The target was a WG repeat-containing protein from a Saprospiraceae bacterium.

Target sequence: MIDRQGNPRTGRPYDQLWYAGEDRWAAELGGRYGYLDTAGQEIVPLQFEQVYSFSEGRAPYQQEQLWGYLDPDGNLITPPQFGLAWSFQNGLARVAFFEGIGFIDRSGKMAIRPDFLDVRDYSEGLARMQR

Starting nanobody, numbered sequentially: EVQLVESGGGVVQPGGSLRLSCAASGSISNIDAMAWYRQAPGKQRELVALIISDGSTNSADSVKGRFTISRVNAKDTVYLQMNSLRPEDTALYYCYMFQTVNKIVYTYWGQGTLVTVSS

Predicted structure:
């Protein structure tokens, strides 16, 4: 039943909860993000600064301003290392490094090397997000 | 509790070199990522250089070619070799380590070591 704070006695009161694909719900409490299964069990603990939805068995997560990828069970595919990270499509995910945009495969290995980007545009985007 | 301890900071002239080091005061195993961050007065903390468990490294564009991050695989020690130092490199430099144990994230920060580049 409900406790004195209005929380379920057997569950946690999440600030945000949304379906993140692939039988995972993204949950946020106190600025920390993770994932639940369809039964409401915390499969990926609420420990990241941000998460995105799953695509092709991978989801981006953020820690200390860097993005990495994890699988639906919470295993890291990559540690946090990218400045920006996109969802997988057709076996590849677009990622950004300080020097440019590249693509990784589902194992987290660089499949297409970063192209040179206008460093000013990339730096301005990161600086604006950090402010 | 485990603490990271930085050393190697100091005052150096432009064009000079410094080597920062960072070691854990206790035992940490299976570190997934190690990094150096810096914070100059009035600015937000920013990534300087990163090394991950497979040995891959990356550095901020402002220090690329001048700074090199490295680690000792048998120990939880990370280094930052800083060459061709410039006044804009003046900052407090923080050591950072990231690990996951049973899907729980643990992060470790040092207290910082000051680097001052001035003539």
């Amino acid at each position: 039943m409900i406790d004195r704070q209005g929380n379920p006695r057997t569950g946690r009161p999440y600030d945000q909860l949304w379906y993140a694909g692939e039988d995972r719900w993204a949950a946020e409490l106190g600025g920390r993000y993770g994932y639940l299964d369809t039964a409401g069990q915390e499969i990926v603990p609420l420990q990241f600064e941000q998460v995105y939805s799953f695509s092709e068995g991978r989801a981006p997560y953020q820690q200390e301003q860097l993005w990495g990828y994890l699988d639906p069970d919470g295993n890291l595919i990559t540690p946090p290392q990218f400045g920006l990270a996109w969802s997988f499509q057709n076996g590849l995910a677009r990622v950004a490094f300080f020097e440019g945009i590249g693509f990784i495969d589902r194992s987290g290995k660089m499949a297409i090397r970063p192209d040179f980007l206008d460093v000013r545009d990339y730096s301005e985007g990161l600086a604006r997000m950090q402010r | 509790e485990v603490q990271l301890v930085e050393s190697g900071g100091g005052v150096v002239q432009p064009g000079g070199s410094l080597r920062l080091s960072c070691a854990a005061s206790g035992s940490i195993s299976n570190i997934d990522a190690m990094a150096w961050y810096r914070q100059a007065p009035g600015k937000q903390r920013e990534l300087v250089a990163l090394i991950i468990s497979d040995g891959s490294t990356n550095s901020a564009d402002s220090v690329k070619g001048r700074f090199t991050i490295s680690r000792v695989n048998a120990k939880d020690t990370v280094y930052l070799q800083m060459n061709s130092l410039r006044p804009e490199d003046t900052a407090l430099y923080y050591c950072y380590m990231f690990q996951t144990v049973n899907k729980i994230v643990y992060t470790y920060w040092g207290q910082g070591t000051l680097v001052t580049v001035s003539s």

No experimental measurements were used; all structures and binding effects were computational predictions.

## Candidate 1

Phe98Leu and Lys103Asn in the binder were expected to lower affinity sharply. In the starting template, Phe98 lay against target Gln63, Leu76 and Pro80, while Lys103 hydrogen-bonded to target Gln47 and Asp73. The candidate could not be placed reliably, perhaps because the shorter side chains weakened these CDR3 anchors.

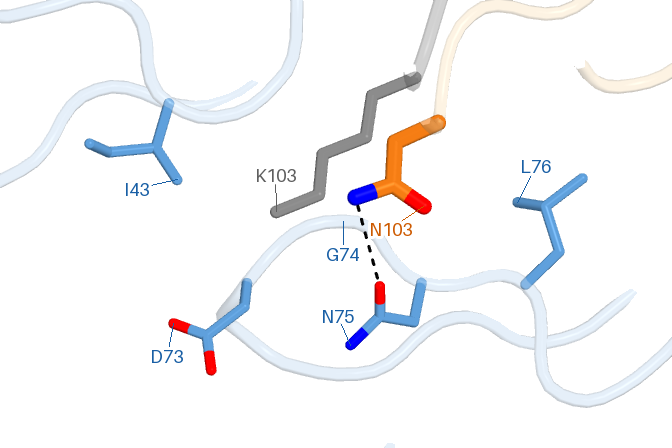
Lys103Asn near target Asp73 and Gly74, with the old side chain gray, the new one orange and target residues blue. Here and below, any dashes link polar atoms that lie close in one sampled model; the text follows the consensus of the predictions, so the two can differ.

## Candidate 2

Following Thr100Phe, Lys103Ile, Ile104Trp and Val105Pro, predicted binding was far worse than the template's. The backbones of binder Lys103 and Val105 had hydrogen-bonded to target Gln47. Proline lacks an amide hydrogen and may have disrupted this pairing, although no dependable complex emerged to show it.

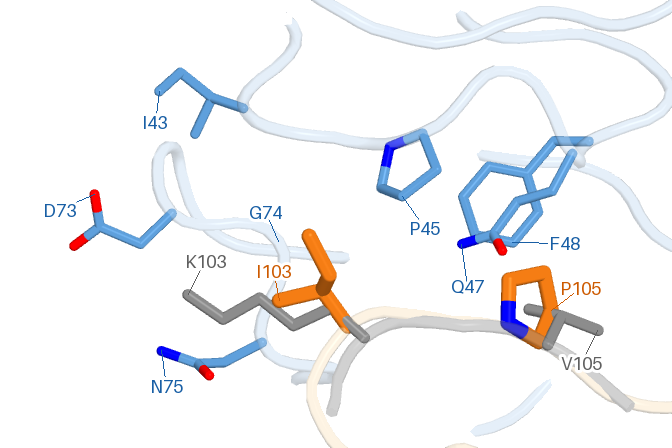
Lys103Ile and Val105Pro, laid onto the template's pose, near target Gln47, Phe48 and Asp73.

## Candidate 3

Per the model, binding after Ala33Leu and Thr107Gln moved upward. The old residues had only grazed target Pro79 and Gln63, whereas Leu33 rested on target Pro80 and Gln107 on target Gln63. The longer side chains probably filled gaps, and binder Arg45 also gained a backbone hydrogen bond to target Gln65. This candidate became the template.

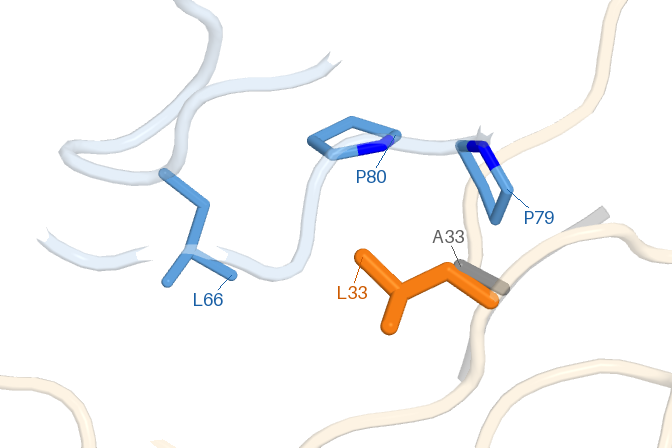
Ala33Leu beside target Leu66, Pro79 and Pro80.

## Candidate 4

Leu50Phe and Ile52Pro were expected to reduce affinity greatly. Binder position 50 kept target Leu66 and Gln81 but lost Phe97, while position 52 kept target Gln81 but lost Pro79. The branched aliphatic pair apparently fitted this surface better than the two rings, and was retained.

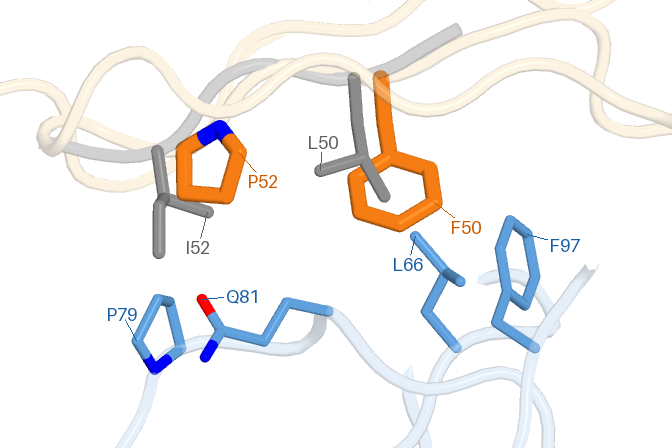
Leu50Phe and Ile52Pro with target Leu66, Pro79, Gln81 and Phe97.

## Candidate 5

With Phe98Tyr and Gln107Asp, the target was predicted to be bound far less well than by the template. Both original residues had contacted target Gln63, and the new arrangement was uncertain. A hydroxyl may have been awkward to bury near target Leu76 and Pro80, or the aspartate may have repelled target Glu64.

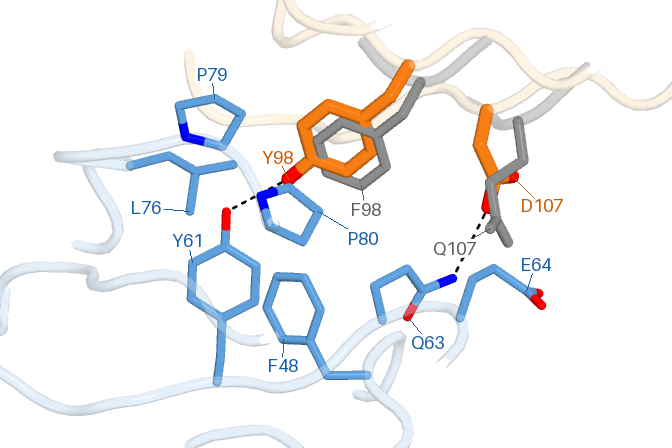
Phe98Tyr and Gln107Asp near target Gln63, Glu64, Leu76 and Pro80.

## Candidate 6

Modelled binding after Leu50Ile and Tyr96Trp moved downward. Binder Trp96 kept the tyrosine's contact with target Glu64 and added Gln63, but Ile50 no longer reached target Leu66. Branching closer to the backbone may have cost more than the larger ring supplied.

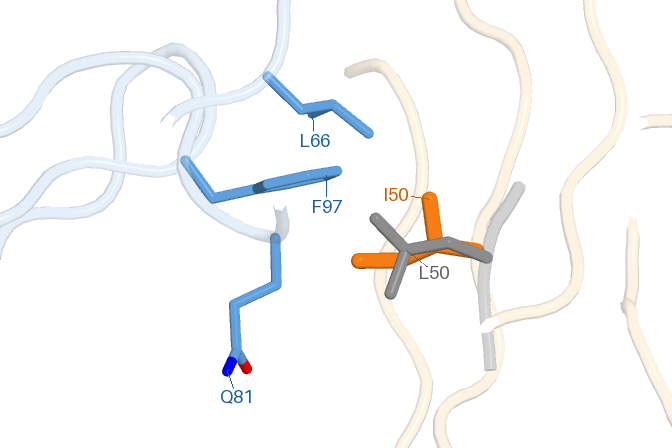
Leu50Ile beside target Leu66, Gln81 and Phe97.

## Candidate 7

Ser59Trp and Asn102Gly were expected to raise affinity, and both entered the template. Direct contacts explained little: binder position 59 still only brushed the target, and position 102 made no lasting contact before or after. The benefit may have been indirect, since binder Lys64 regained a salt bridge to target Glu99 seen in the starting design.

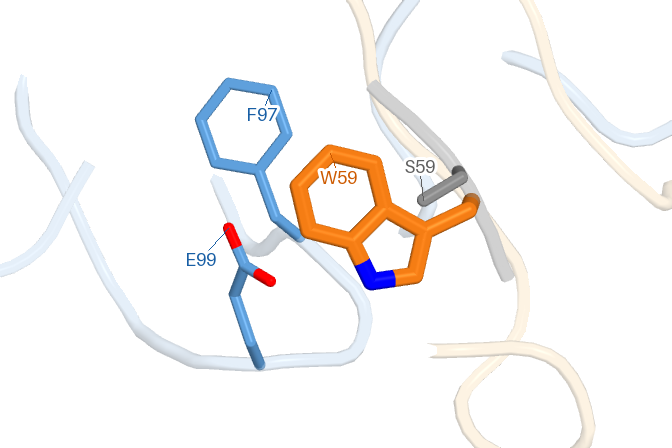
Ser59Trp near target Phe97 and Glu99.

## Candidate 8

Following Asp32Leu, Phe98Glu, Lys103Gly and Ile104Ser, computed binding fell far below the template's, and no trustworthy orientation was found. Plausible causes were a charge facing hydrophobic target Leu76 and Pro80, and removal of the side chains that had met target Asp73, Gly74 and Pro45.

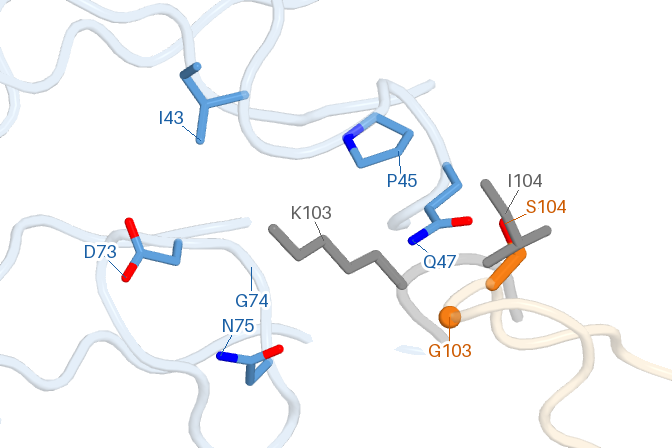
Lys103Gly and Ile104Ser, laid onto the template's pose, near target Pro45, Asp73 and Gly74.

## Candidate 9

In the model, Asn58Arg, Trp59Ser, Thr100Val and Gln107Lys moved binding steeply downward. Binder Arg58 added target Phe82, Val100 stayed on target Leu76, and Lys107 formed a salt bridge with target Glu64. However, binder Leu33, Leu50 and Ile52 lost target Pro80, Leu66 and Gln81, respectively, which probably outweighed those gains.

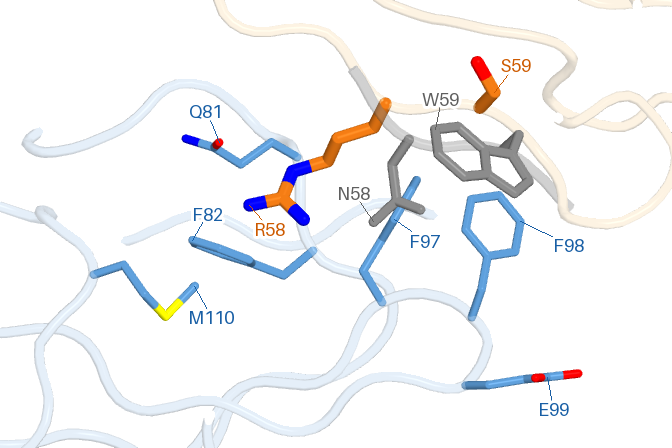
Asn58Arg and Trp59Ser near target Gln81, Phe82, Phe97 and Phe98.

## Candidate 10

Tyr96Asn and Lys103Arg were expected to weaken affinity severely, and the binder's placement became unreliable. Asparagine removed the ring that had lain against target Glu64. Arginine preserved the charge but may have fitted less well at the backbone of target Asp73; the two effects could not be separated.

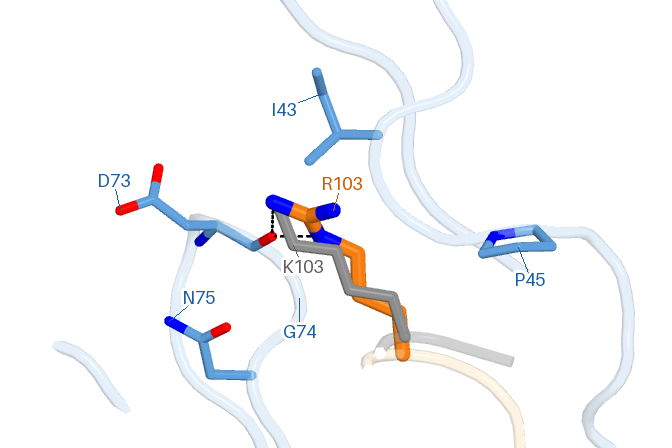
Lys103Arg near target Asp73, Gly74 and Asn75.

## Candidate 11

After Ser56Thr, Asn58Pro, Trp59Ser and Val101Arg, the target was predicted to be bound worse than by the template. Binder positions 56 and 101 remained without steady contacts. Pro58 gave up target Phe97 and binder Ile52 lost target Pro79, suggesting a CDR2 rearrangement that new hydrogen bonds from binder Ser53 to target Gln81 did not offset.

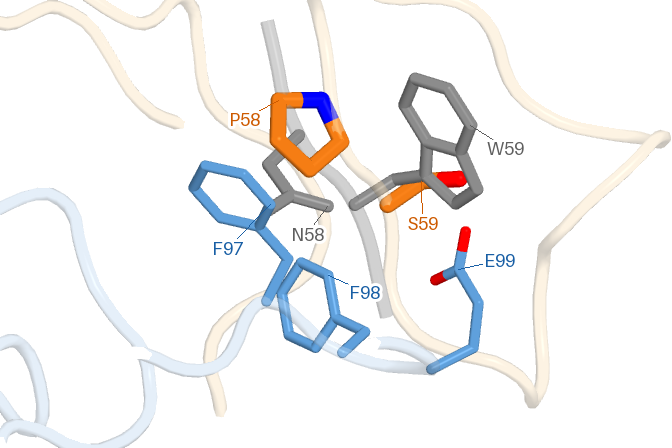
Asn58Pro and Trp59Ser beside target Phe97, Phe98 and Glu99.

## Candidate 12

Computed binding after Tyr96Leu and Phe98Tyr dropped greatly, leaving no credible complex. The original rings had met target Glu64 and the patch around target Leu76. As in candidate 5, an added hydroxyl at binder position 98 was a possible cause, though neither candidate isolated it.

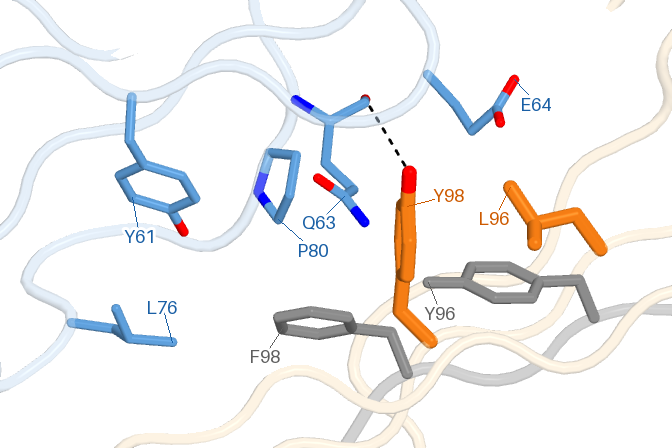
Tyr96Leu and Phe98Tyr near target Gln63, Glu64, Leu76 and Pro80.

## Candidate 13

Asn58Asp and Tyr96His were expected to lower affinity drastically. The replaced residues had contacted target Phe97 and Glu64, respectively, and their successors could not be located with confidence. An acid near target Glu99 and a smaller ring against target Glu64 might each have contributed.

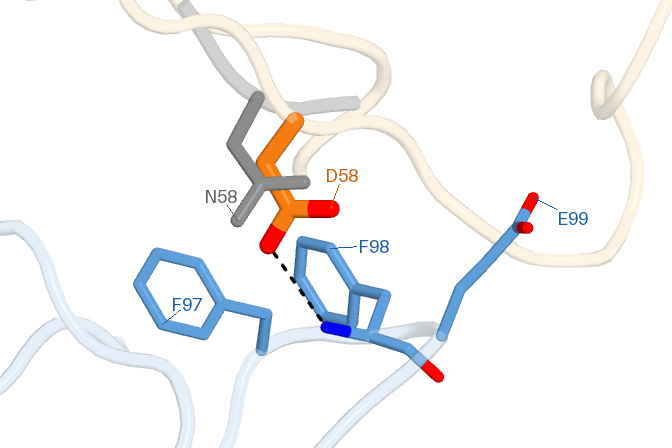
Asn58Asp near target Phe97, Phe98 and Glu99.

## Candidate 14

Following Asp32Asn and Tyr96His, predicted binding was much poorer than the template's. Binder Asn32 settled onto target Pro79, but His96 scarcely reached target Glu64. Among other shifts, binder Tyr37 lost its packing on that glutamate and Leu33 moved from target Pro80 to Gln81, suggesting that Tyr96 had helped seat its surroundings.

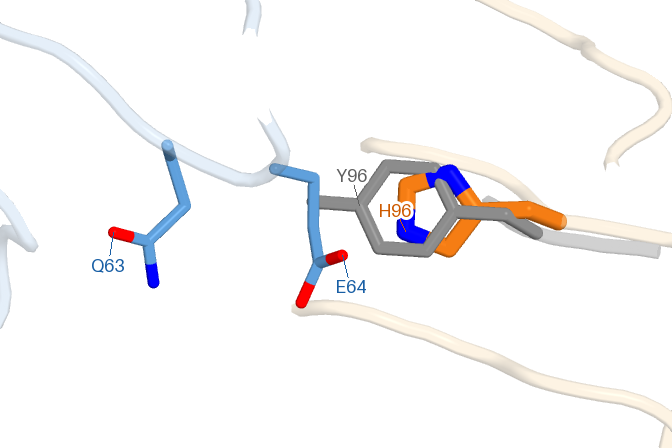
Tyr96His beside target Gln63 and Glu64.

## Candidate 15

Per the model, Ile52Val, Asn58Thr, Phe98Leu and Val105Pro sent binding sharply downward. The geometry remained unresolved. The candidate repeated two earlier suspects, loss of the ring facing target Leu76 and Pro80 and a proline at the backbone contact with target Gln47.

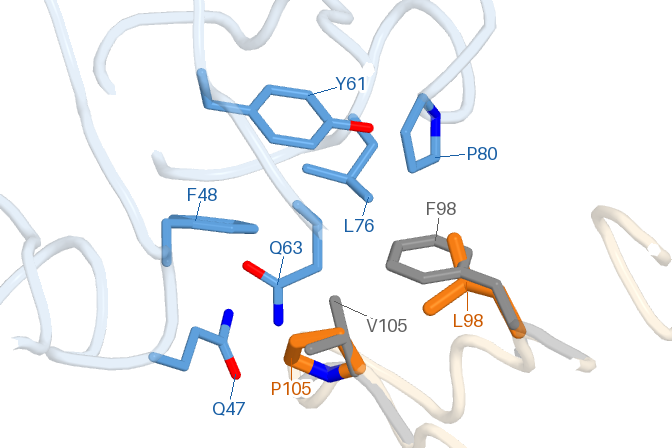
Phe98Leu and Val105Pro, laid onto the template's pose, near target Gln47, Phe48, Leu76 and Pro80.

## Candidate 16

Asp32Glu, Ser56Thr, Asn58Arg and Thr100Val were expected to increase affinity, and all were carried forward. The longer Glu32 lay against target Pro79, Val100 kept target Leu76, and Thr56 had no stable partner. Whereas Asn58 had met only target Phe97, Arg58 also reached target Phe82 and hydrogen-bonded to Gln81, as suits a long side chain with a polar tip. Arg58 and Val100 had appeared in candidate 9, so that decline probably involved Trp59Ser or Gln107Lys.

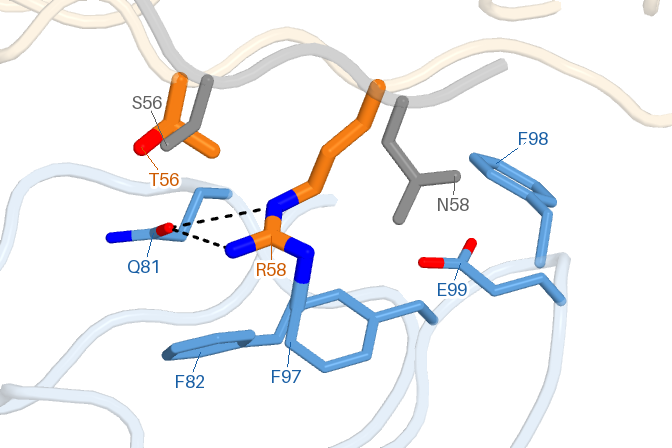
Asn58Arg and Ser56Thr near target Gln81, Phe82 and Phe97.

## Candidate 17

Following Arg58Asp and Ile104Met, modelled binding was weaker than the template's. Binder Met104 kept target Pro45, although neighboring Lys103 lost target Gly74. Asp58 exchanged target Gln81, Phe82 and Phe97 for packing on target Phe98 and a hydrogen bond to its backbone. That exchange, with a negative charge close to target Glu99, probably contributed to the decline.

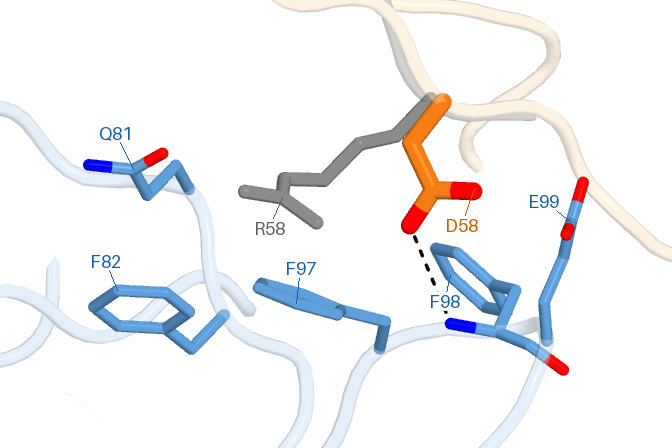
Arg58Asp near target Gln81, Phe82, Phe98 and Glu99.

## The final design and the target's preferences

Candidate 16 was the best design overall, with predicted binding far better than at the start. It carried Asp32Glu, Ala33Leu, Ser56Thr, Asn58Arg, Ser59Trp, Thr100Val, Asn102Gly and Thr107Gln.

Final sequence: EVQLVESGGGVVQPGGSLRLSCAASGSISNIELMAWYRQAPGKQRELVALIISDGTTRWADSVKGRFTISRVNAKDTVYLQMNSLRPEDTALYYCYMFQVVGKIVYQYWGQGTLVTVSS

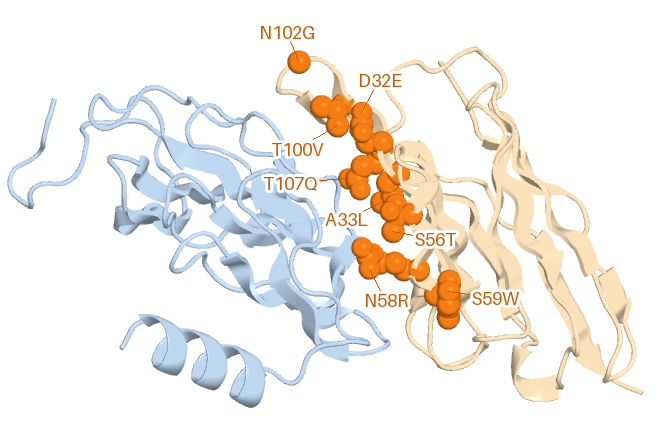
The final complex, with the target pale blue, the binder pale orange and side chains differing from the start as orange spheres.

Because substitutions always came in groups, preferences at single positions remained inferences. In CDR3, the predictions favored Tyr96 against target Glu64, Phe98 on target Gln63, Leu76 and Pro80, and Lys103 and Val105 bonded through their backbones to target Gln47. In CDR2, they favored aliphatic Leu50 and Ile52 across target Leu66, Pro79 and Gln81, with a long hydrogen-bond donor, Arg58, spanning target Gln81, Phe82 and Phe97. Longer side chains at binder positions 32, 33 and 107, the last uncharged, also accompanied gains, as did Trp59 with Gly102.

The predictions disfavored replacing binder Tyr96, Phe98 or Lys103 even conservatively, placing proline at 52, 58 or 105, bringing an acid at 58 near target Glu99, and gaining a salt bridge at the expense of established packing.